Target, a MarR family transcriptional regulator from Haloarculaceae: MTGSDDAILEFLSDSGAGHNYQGIANNFEDRGIDISYKTITRRIPKLREAGLVRVLPGEGRYYAITARGEAYLEGEADLRDLDEPE

Starting binder, a 125-residue nanobody: QVQLVESGGGLVQAGGSLRLSCAASGFTYSLRLMAWFRRAPGKEREFVAAIRWLFGRTYYADSVKGRFTISRDHAKNTVSLQMNSLRPEDTAVYYCAAKERLIGRFYDPDSYQYWGQGTRVTVSA

Predicted complex (target, then binder):
């Protein structure tokens, strides 16, 4: 888990909705959060593997936070095996 | 590389109000969670309130819910604690704390990387 992962999960939790990569990047830019599209595309697959993010059904690839992702944000989940330097 | 400085402590009568402020400086762009803890004489640090720096979700100890409000100001790099309906048991040294990662429990003082030196609040009966 990285500081970028924290910000991605927080955004998805705060919005309450699914977003594609560009949507996440645009919202970060609008808020002055310095996390690039490239970083988002690199980290989301890892968050999916960890079960913190899911892909919504339907056309396109829209990502939403899972219950496990919400538990991580509350400090309840043990995800130390994903704790890596950026 | 992050420095935290608290201000706004003082003496106030029970039922009164006080606003604490914590100014952050240095490499503050990496911060994710900021909190207030307090220590009464002879006791351990106690969690008071926390706020997620980027999106503003807040957490409160049960003992202060409804009376205290944590807020942050990105432009000033500050976090504030508005304390209303103060009681003598709120008397303590109040510490500002910050962490760069959300991993770990928000109420656990050992999960926080940066600490201020404290500001004293005394609530007289």
């Amino acid at each position: 888990m990285t500081g970028s992962d924290d910000a991605i999960l927080e955004f998805l939790s705060d919005s309450g909705a699914g977003h594609n990569y560009q949507g996440i990047a645009n919202n970060f830019e609008d808020r002055g959060i310095d996390i690039s599209y490239k970083t988002i595309t690199r980290r989301i697959p890892k968050l999916r593997e960890a079960g913190l993010v899911r892909v919504l059904p339907g056309e396109g690839r829209y990502y939403a936070i899972t219950a496990r992702g919400e538990a991580y944000l509350e400090g309840e989940a043990d995800l130390r095996d994903l704790d890596e330097p950026e | 590389q992050v420095q935290l400085v608290e201000s706004g402590g003082g003496l106030v009568q029970a039922g009164g109000s006080l606003r604490l402020s914590c100014a952050a400086s240095g490499f503050t762009y990496s911060l994710r969670l900021m909190a207030w803890f307090r220590r009464a004489p002879g006791k351990e640090r106690e969690f008071v309130a926390a706020i997620r720096w980027l999106f503003g979700r807040t957490y409160y100890a049960d003992s202060v819910k409804g009376r205290f409000t944590i807020s942050r100001d990105h432009a000033k790099n500050t976090v504030s604690l508005q304390m209303n309906s103060l009681r003598p048991e709120d008397t303590a040294v109040y510490y500002c704390a910050a962490k760069e990662r959300l991993i770990g429990r928000f109420y656990d003082p050992d999960s926080y990387q940066y600490w201020g030196q404290g500001t004293r609040v005394t609530v007289s009966a």

The site is largely helical and rich in acidic side chains, including target D6, E10, D14 and E74, with nonpolar surface at target A7, F11, I33 and L73. In the starting binder, CDR2 meets the target around E10, I33 and E74, CDR3 reaches target D6, Y72 and D83, and CDR1 touches target G3. Numbering is sequential along each chain rather than by an antibody scheme.

All structures and effects on binding described here are computed predictions, not laboratory measurements. Each trial makes substitutions in the best binder so far, called the parent, and is judged against it.

## Trial 1: R57W

Owing to R57W, the complex is predicted to weaken. In the parent, R57 of CDR2 forms a salt bridge with target E74. Tryptophan is bulky and uncharged, so it cannot replace that pairing, which probably explains the loss. The variant has no reliable modelled placement, and the parent stays.

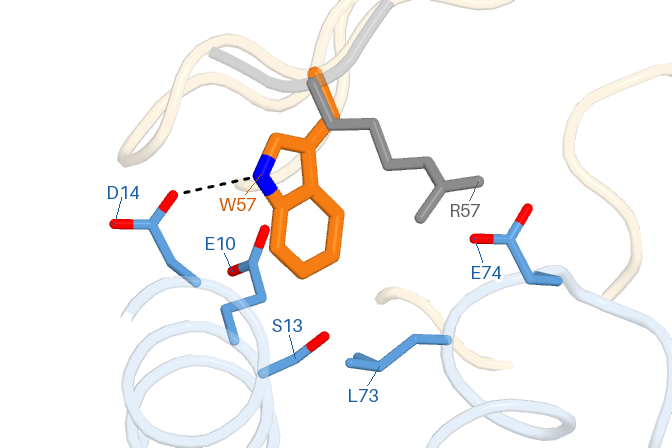
R57W near target E10, S13, D14, L73 and E74, with the old side chain in gray, the new one in orange and target residues in blue. Here and below, any dashes link polar atoms that lie close in one sampled model; some don't hold up in repeat predictions, and the text doesn't count them.

## Trial 2: F55S and R101S

For the variant with F55S and R101S, the predicted strength of binding shrinks sharply. F55 in CDR2 lies against target E10, F11, D14, R31 and I33, while R101 in CDR3 touches the target's N-terminus and pairs with its D83. Serine offers neither a broad ring nor a charge. Either loss could matter, but the variant's binding mode is uncertain, and both substitutions are dropped.

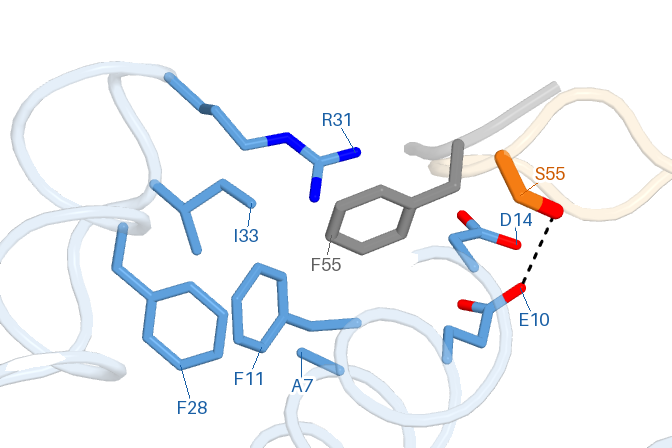
F55S among target E10, F11, D14, R31 and I33.

## Trial 3: R57Y and R101K

Bearing R57Y and R101K, the binder is expected to bind the target less strongly. Tyrosine cannot form the salt bridge from position 57 to target E74. Lysine keeps the charge at 101, though with fewer hydrogen-bond donors for the target's M1 backbone and D83. The result resembles trial 1, but the effects are not separated and the new contacts are unresolved. The parent is retained.

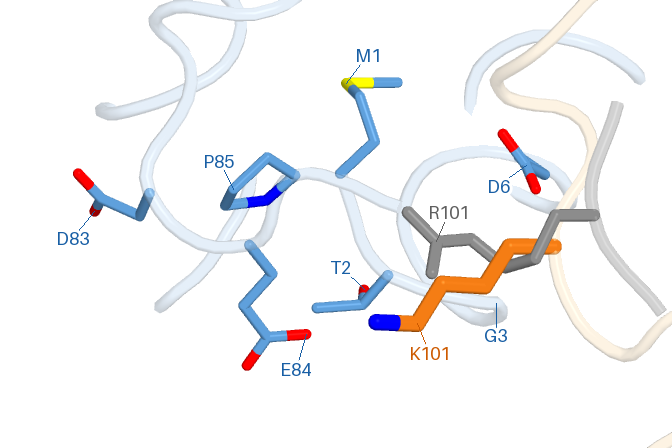
R101K beside target M1, T2, D6 and D83.

## Trial 4: Y59M

When Y59M is introduced into the parent, predicted binding is left essentially unchanged. Y59 in CDR2 rests against target E74 and hydrogen-bonds to it, whereas methionine only grazes it. That hydrogen bond therefore seems dispensable, at least when a long side chain takes the tyrosine's place. With nothing gained, Y59 stays.

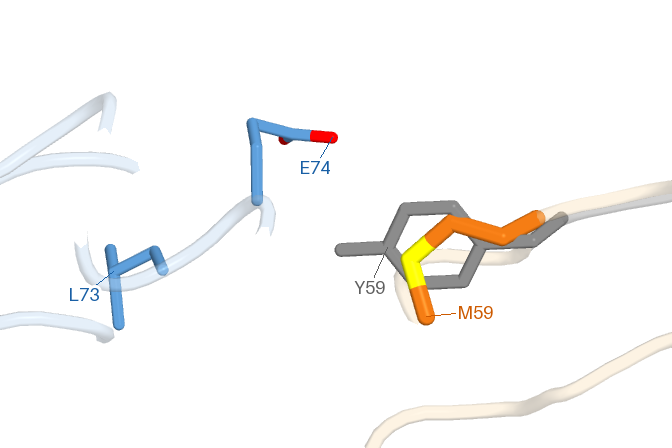
Y59M beside target L73 and E74.

## Trial 5: R52I

After R52I, the binder is predicted to hold the target more loosely than the parent does. R52 in CDR2 forms salt bridges with target E10 and E74, lies against target L73 and hydrogen-bonds to its backbone. A short, nonpolar isoleucine can supply none of the polar links, a likely reason for the decline. The variant cannot be placed with confidence and is set aside.

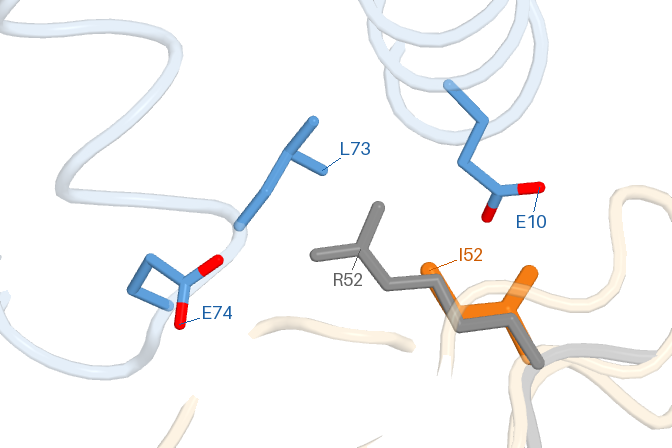
R52I with target E10, L73 and E74.

## Trial 6: R32K and F106W

Together, R32K and F106W appear beneficial to predicted binding. In CDR1, R32 hydrogen-bonds to the backbone of target G3, while lysine simply rests against that residue. In CDR3, F106 hardly reaches target E74, but tryptophan hydrogen-bonds to it. The indole NH is a plausible source of the gain, since it adds a donor while keeping an aromatic ring, although this trial isolates neither substitution. Both pass into the new parent.

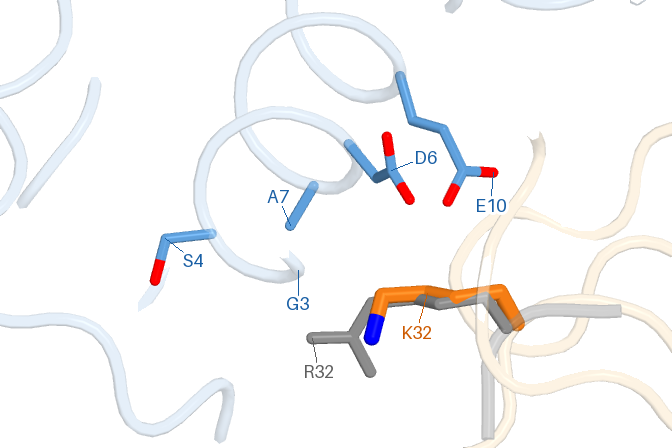
R32K near target G3, S4, D6, A7 and E10.

## Trial 7: R101N

With R101N, the modelled complex stays about as strong as before. In this parent, R101 contacts target M1, T2 and Y72 and forms a salt bridge with target D6. Asparagine makes no lasting contact.

Elsewhere, binder K32 leaves target G3 to pair with D6, and binder R57 gains links to target S13 and E70. The salt bridge from binder R52 to target E10 and the backbone hydrogen bond from binder L102 to target D6 disappear. These exchanges may roughly cancel, suggesting that R101 matters less than its contacts imply. The parent is kept.

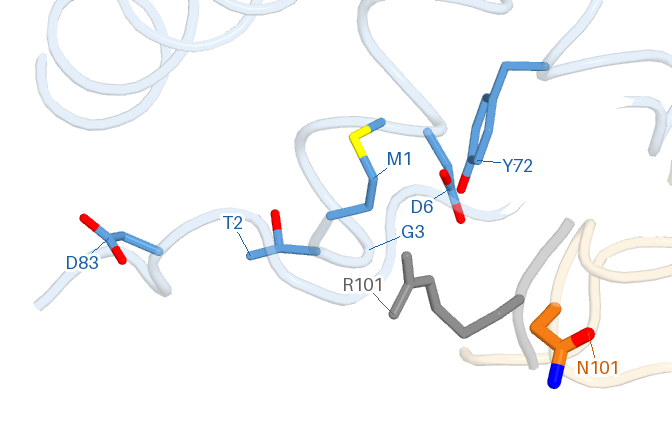
R101N near target M1, T2, D6, Y72 and D83.

## Trial 8: L54I

For the L54I variant, the computed strength of binding shrinks. L54 in CDR2 fits against target A7 and I33, but isoleucine keeps only the I33 contact. A new contact between binder I103 and target D83 evidently does not compensate. Leucine and isoleucine are equal in size, so this nonpolar patch probably selects for shape, with branching close to the backbone fitting less well. L54 remains.

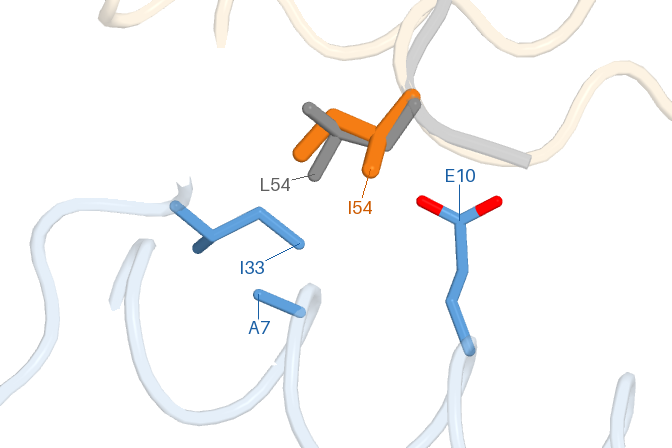
L54I beside target A7, E10 and I33.

## Trial 9: L102F

Bearing the L102F substitution, the binder is predicted to bind the target more strongly. L102 in CDR3 lies against target D6 and E10. Phenylalanine keeps that packing and extends it to target Y72 and L73, although its backbone no longer hydrogen-bonds to D6. The larger ring probably helps by spanning both helical parts of the site.

Nearby, binder K32 trades target G3 for a salt bridge with D6, binder L54 reaches target E10, and binder R57 hydrogen-bonds to target S13. Binder R52 loses its polar links to target E10 and L73. This variant becomes the parent.

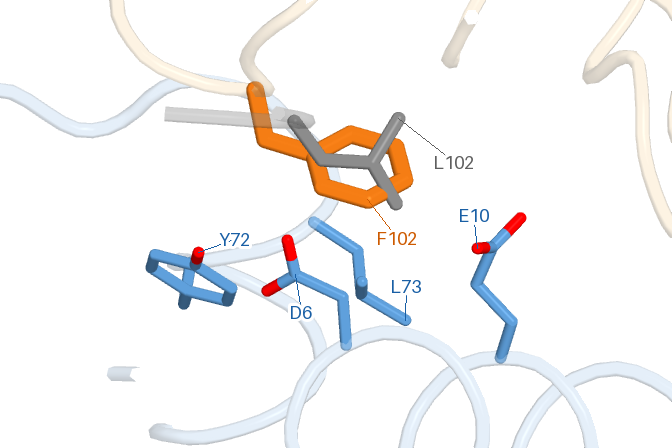
L102F among target D6, E10, Y72 and L73.

## Trial 10: F55H and Y59N

When F55H and Y59N are introduced into the parent, predicted binding is greatly weakened. Histidine offers a smaller, more polar ring to the patch around target F11 and I33, and asparagine lacks the reach of tyrosine toward target E74. Poorer packing at either position could be responsible, but no dependable structure emerges to show which. Neither substitution is kept.

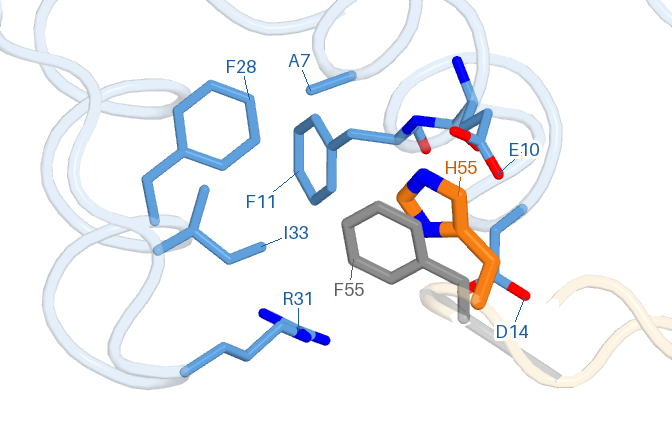
F55H, with the variant laid onto the parent's pose, near target E10, F11, F28, R31 and I33.

## Trial 11: R105A

After R105A, the binder is expected to hold the target more tightly than the parent does. R105 in CDR3 forms a salt bridge with target E76 in the starting design, but in this parent it merely leans against it. Alanine only brushes target E74 and G75, while the neighbouring binder G104 gains a backbone-to-backbone hydrogen bond with target G75. Removing the long side chain may let the loop settle closer. R105A is carried forward.

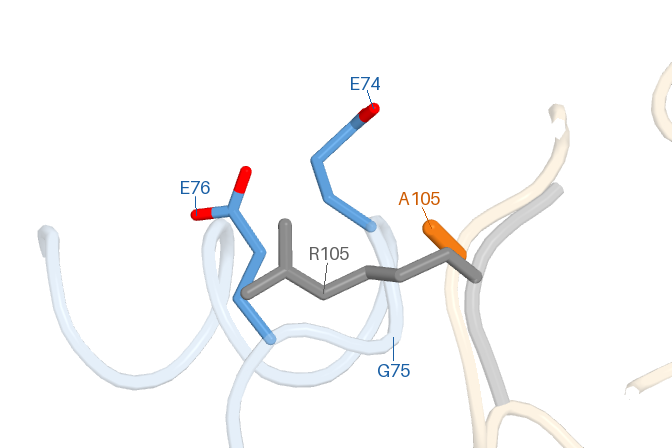
R105A beside target E74, G75 and E76.

## Trial 12: K32E and R52L

The combination of K32E and R52L appears highly detrimental to predicted binding. In the parent, K32 pairs with target D6, and R52 pairs with target E74 while also contacting target S13 and L73. Glutamate would bring like charges together, and leucine removes a second positive charge. An electrostatic mismatch is a reasonable inference, though the variant has no trustworthy pose and the two effects cannot be separated. The parent stands.

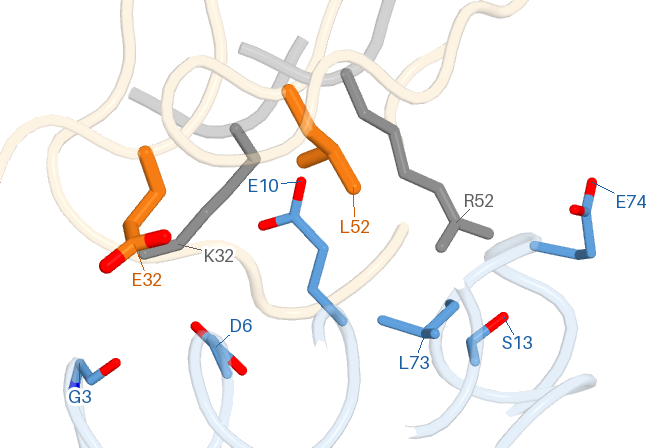
K32E and R52L with target D6, E10, S13, L73 and E74.

## Trial 13: R52S and G104Y

Owing to R52S and G104Y, the modelled complex weakens severely. Serine cannot keep the salt bridge from position 52 to target E74. Tyrosine adds bulk and restricts the backbone where binder G104 hydrogen-bonds to target G75, so it may disrupt that close approach. The new contacts are uncertain, as is each substitution's share of the loss, and both are discarded.

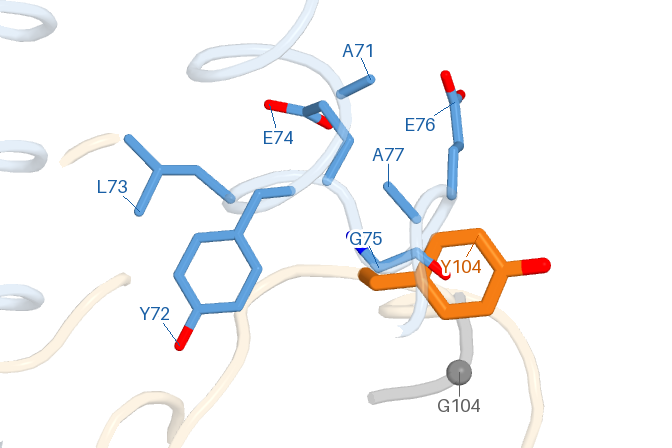
G104Y, with the variant laid onto the parent's pose, beside target residues A71 through A77.

## Trial 14: Y59V

For the Y59V variant, the predicted strength of binding falls. Binder Y59 hydrogen-bonds to target E74 and lies against it, while valine has no consistent target contact. Methionine also lacks that hydrogen bond yet is tolerated in trial 4, so the bond alone is an unlikely explanation. Valine's short, branched shape may be the problem, although the parents also differ. Y59 is retained.

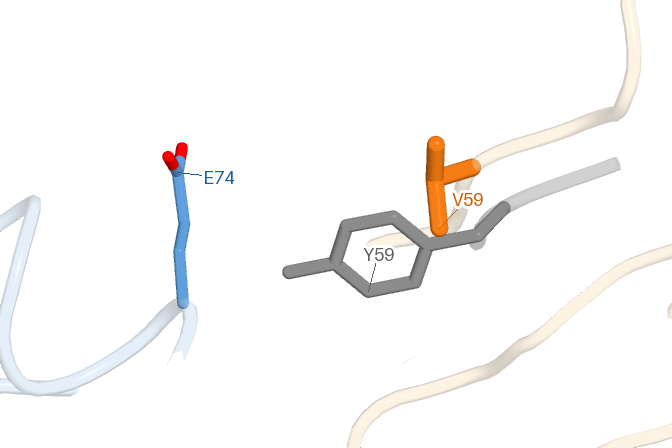
Y59V next to target E74.

## Trial 15: Y59D and R101E

Bearing Y59D and R101E, the binder is computed to bind the target less strongly. Position 59 loses its contacts with target E74, and position 101 loses the salt bridge it makes with target D83 in this parent. Neither new side chain finds a stable partner. Each places a negative charge near an acidic target residue, so repulsion may add to the lost contacts. The parent is unchanged.

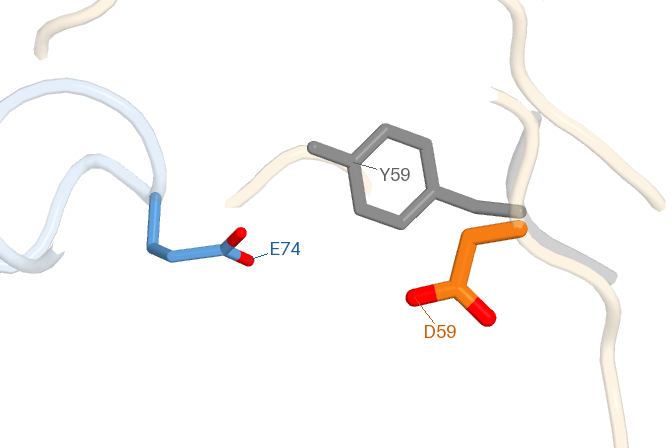
Y59D next to target E74.

## Trial 16: W106Y

When W106Y is introduced into the parent, modelled binding is weakened. Binder W106 hydrogen-bonds to target E74, whereas tyrosine scarcely touches it. Tyrosine also carries a donor, so the position of the donor or the size of the ring probably matters. This supports a role for tryptophan in trial 6 without settling that of R32K. W106 stays.

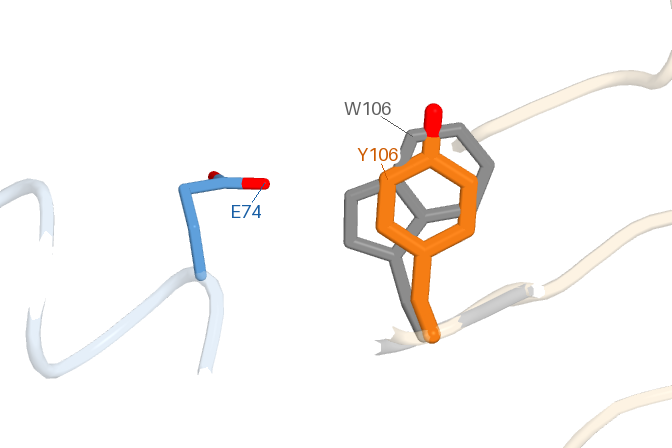
W106Y next to target E74.

## Trial 17: F55K and W106H

After F55K and W106H, the binder is predicted to hold the target far more loosely than the parent does. Binder F55 covers target E10, F11, D14, F28, R31 and I33, but lysine only hydrogen-bonds to target S13. Histidine at 106 bonds to the backbone of target E74.

The binder also shifts: its K32 leaves target D6, its R52 leaves target L73, and both pair with target E10. These new polar contacts seem a poor exchange for broad aromatic packing, though either substitution may contribute. Neither is adopted.

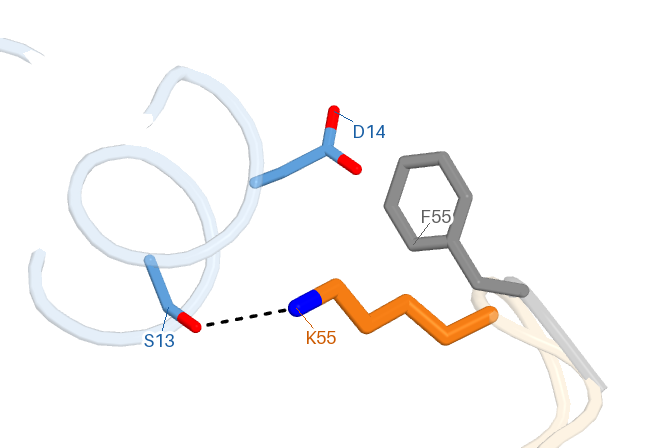
F55K near target S13 and D14, with the parent laid onto the variant's pose.

## Trial 18: F55D and R57T

Together, F55D and R57T appear strongly detrimental to computed binding. Aspartate replaces the ring at 55 with a negative charge near target E10 and D14. Threonine cannot reproduce the salt bridges from binder R57 to target E70 and E74, and may be too short to reach target S13. Packing and charge pairing probably both suffer, although the variant's placement is unreliable. The parent is kept.

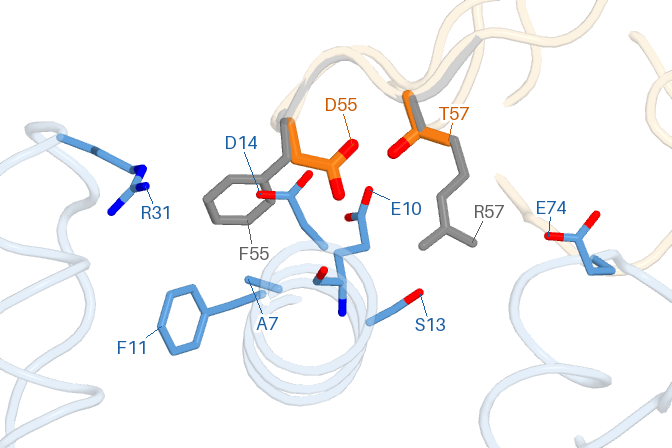
F55D and R57T, with the variant laid onto the parent's pose, near target E10, F11, S13, D14 and E74.

## The resulting design and the target's preferences

The best design overall is the variant from trial 11, which carries R32K, L102F, R105A and F106W. It is predicted to bind far better than the starting binder, and its interface is modelled with confidence.

Final sequence: QVQLVESGGGLVQAGGSLRLSCAASGFTYSLKLMAWFRRAPGKEREFVAAIRWLFGRTYYADSVKGRFTISRDHAKNTVSLQMNSLRPEDTAVYYCAAKERFIGAWYDPDSYQYWGQGTRVTVSA

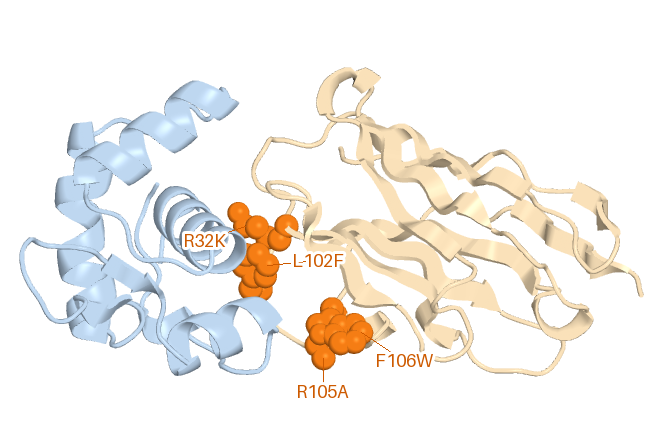
The whole final complex, with the target in pale blue, the binder in pale orange and the side chains that differ from the start as orange spheres.

The predictions favor a binder with nonpolar packing flanked by positive charges. The packing comes from F55 over the target's F11 and I33 patch, F102 reaching target Y72 and L73, and leucine rather than isoleucine at 54. Binder R52 and R57 pair with target E74, R57 also with target E70, and K32 with target D6. The evidence for positions 32 and 55 comes only from paired substitutions and modelled contacts.

Around target E74 and G75, the predictions favor tryptophan at binder position 106, a long side chain such as tyrosine or methionine at 59, and small residues at 104 and 105 that let the backbone approach. Binder position 101 seems more forgiving, accepting asparagine in the one parent where it is tried.

The changes to avoid, by these predictions, are removing the arginine at 52 or 57, replacing F55 with a small or polar residue, shortening the side chain at 59, and facing this acidic site with more negative charge.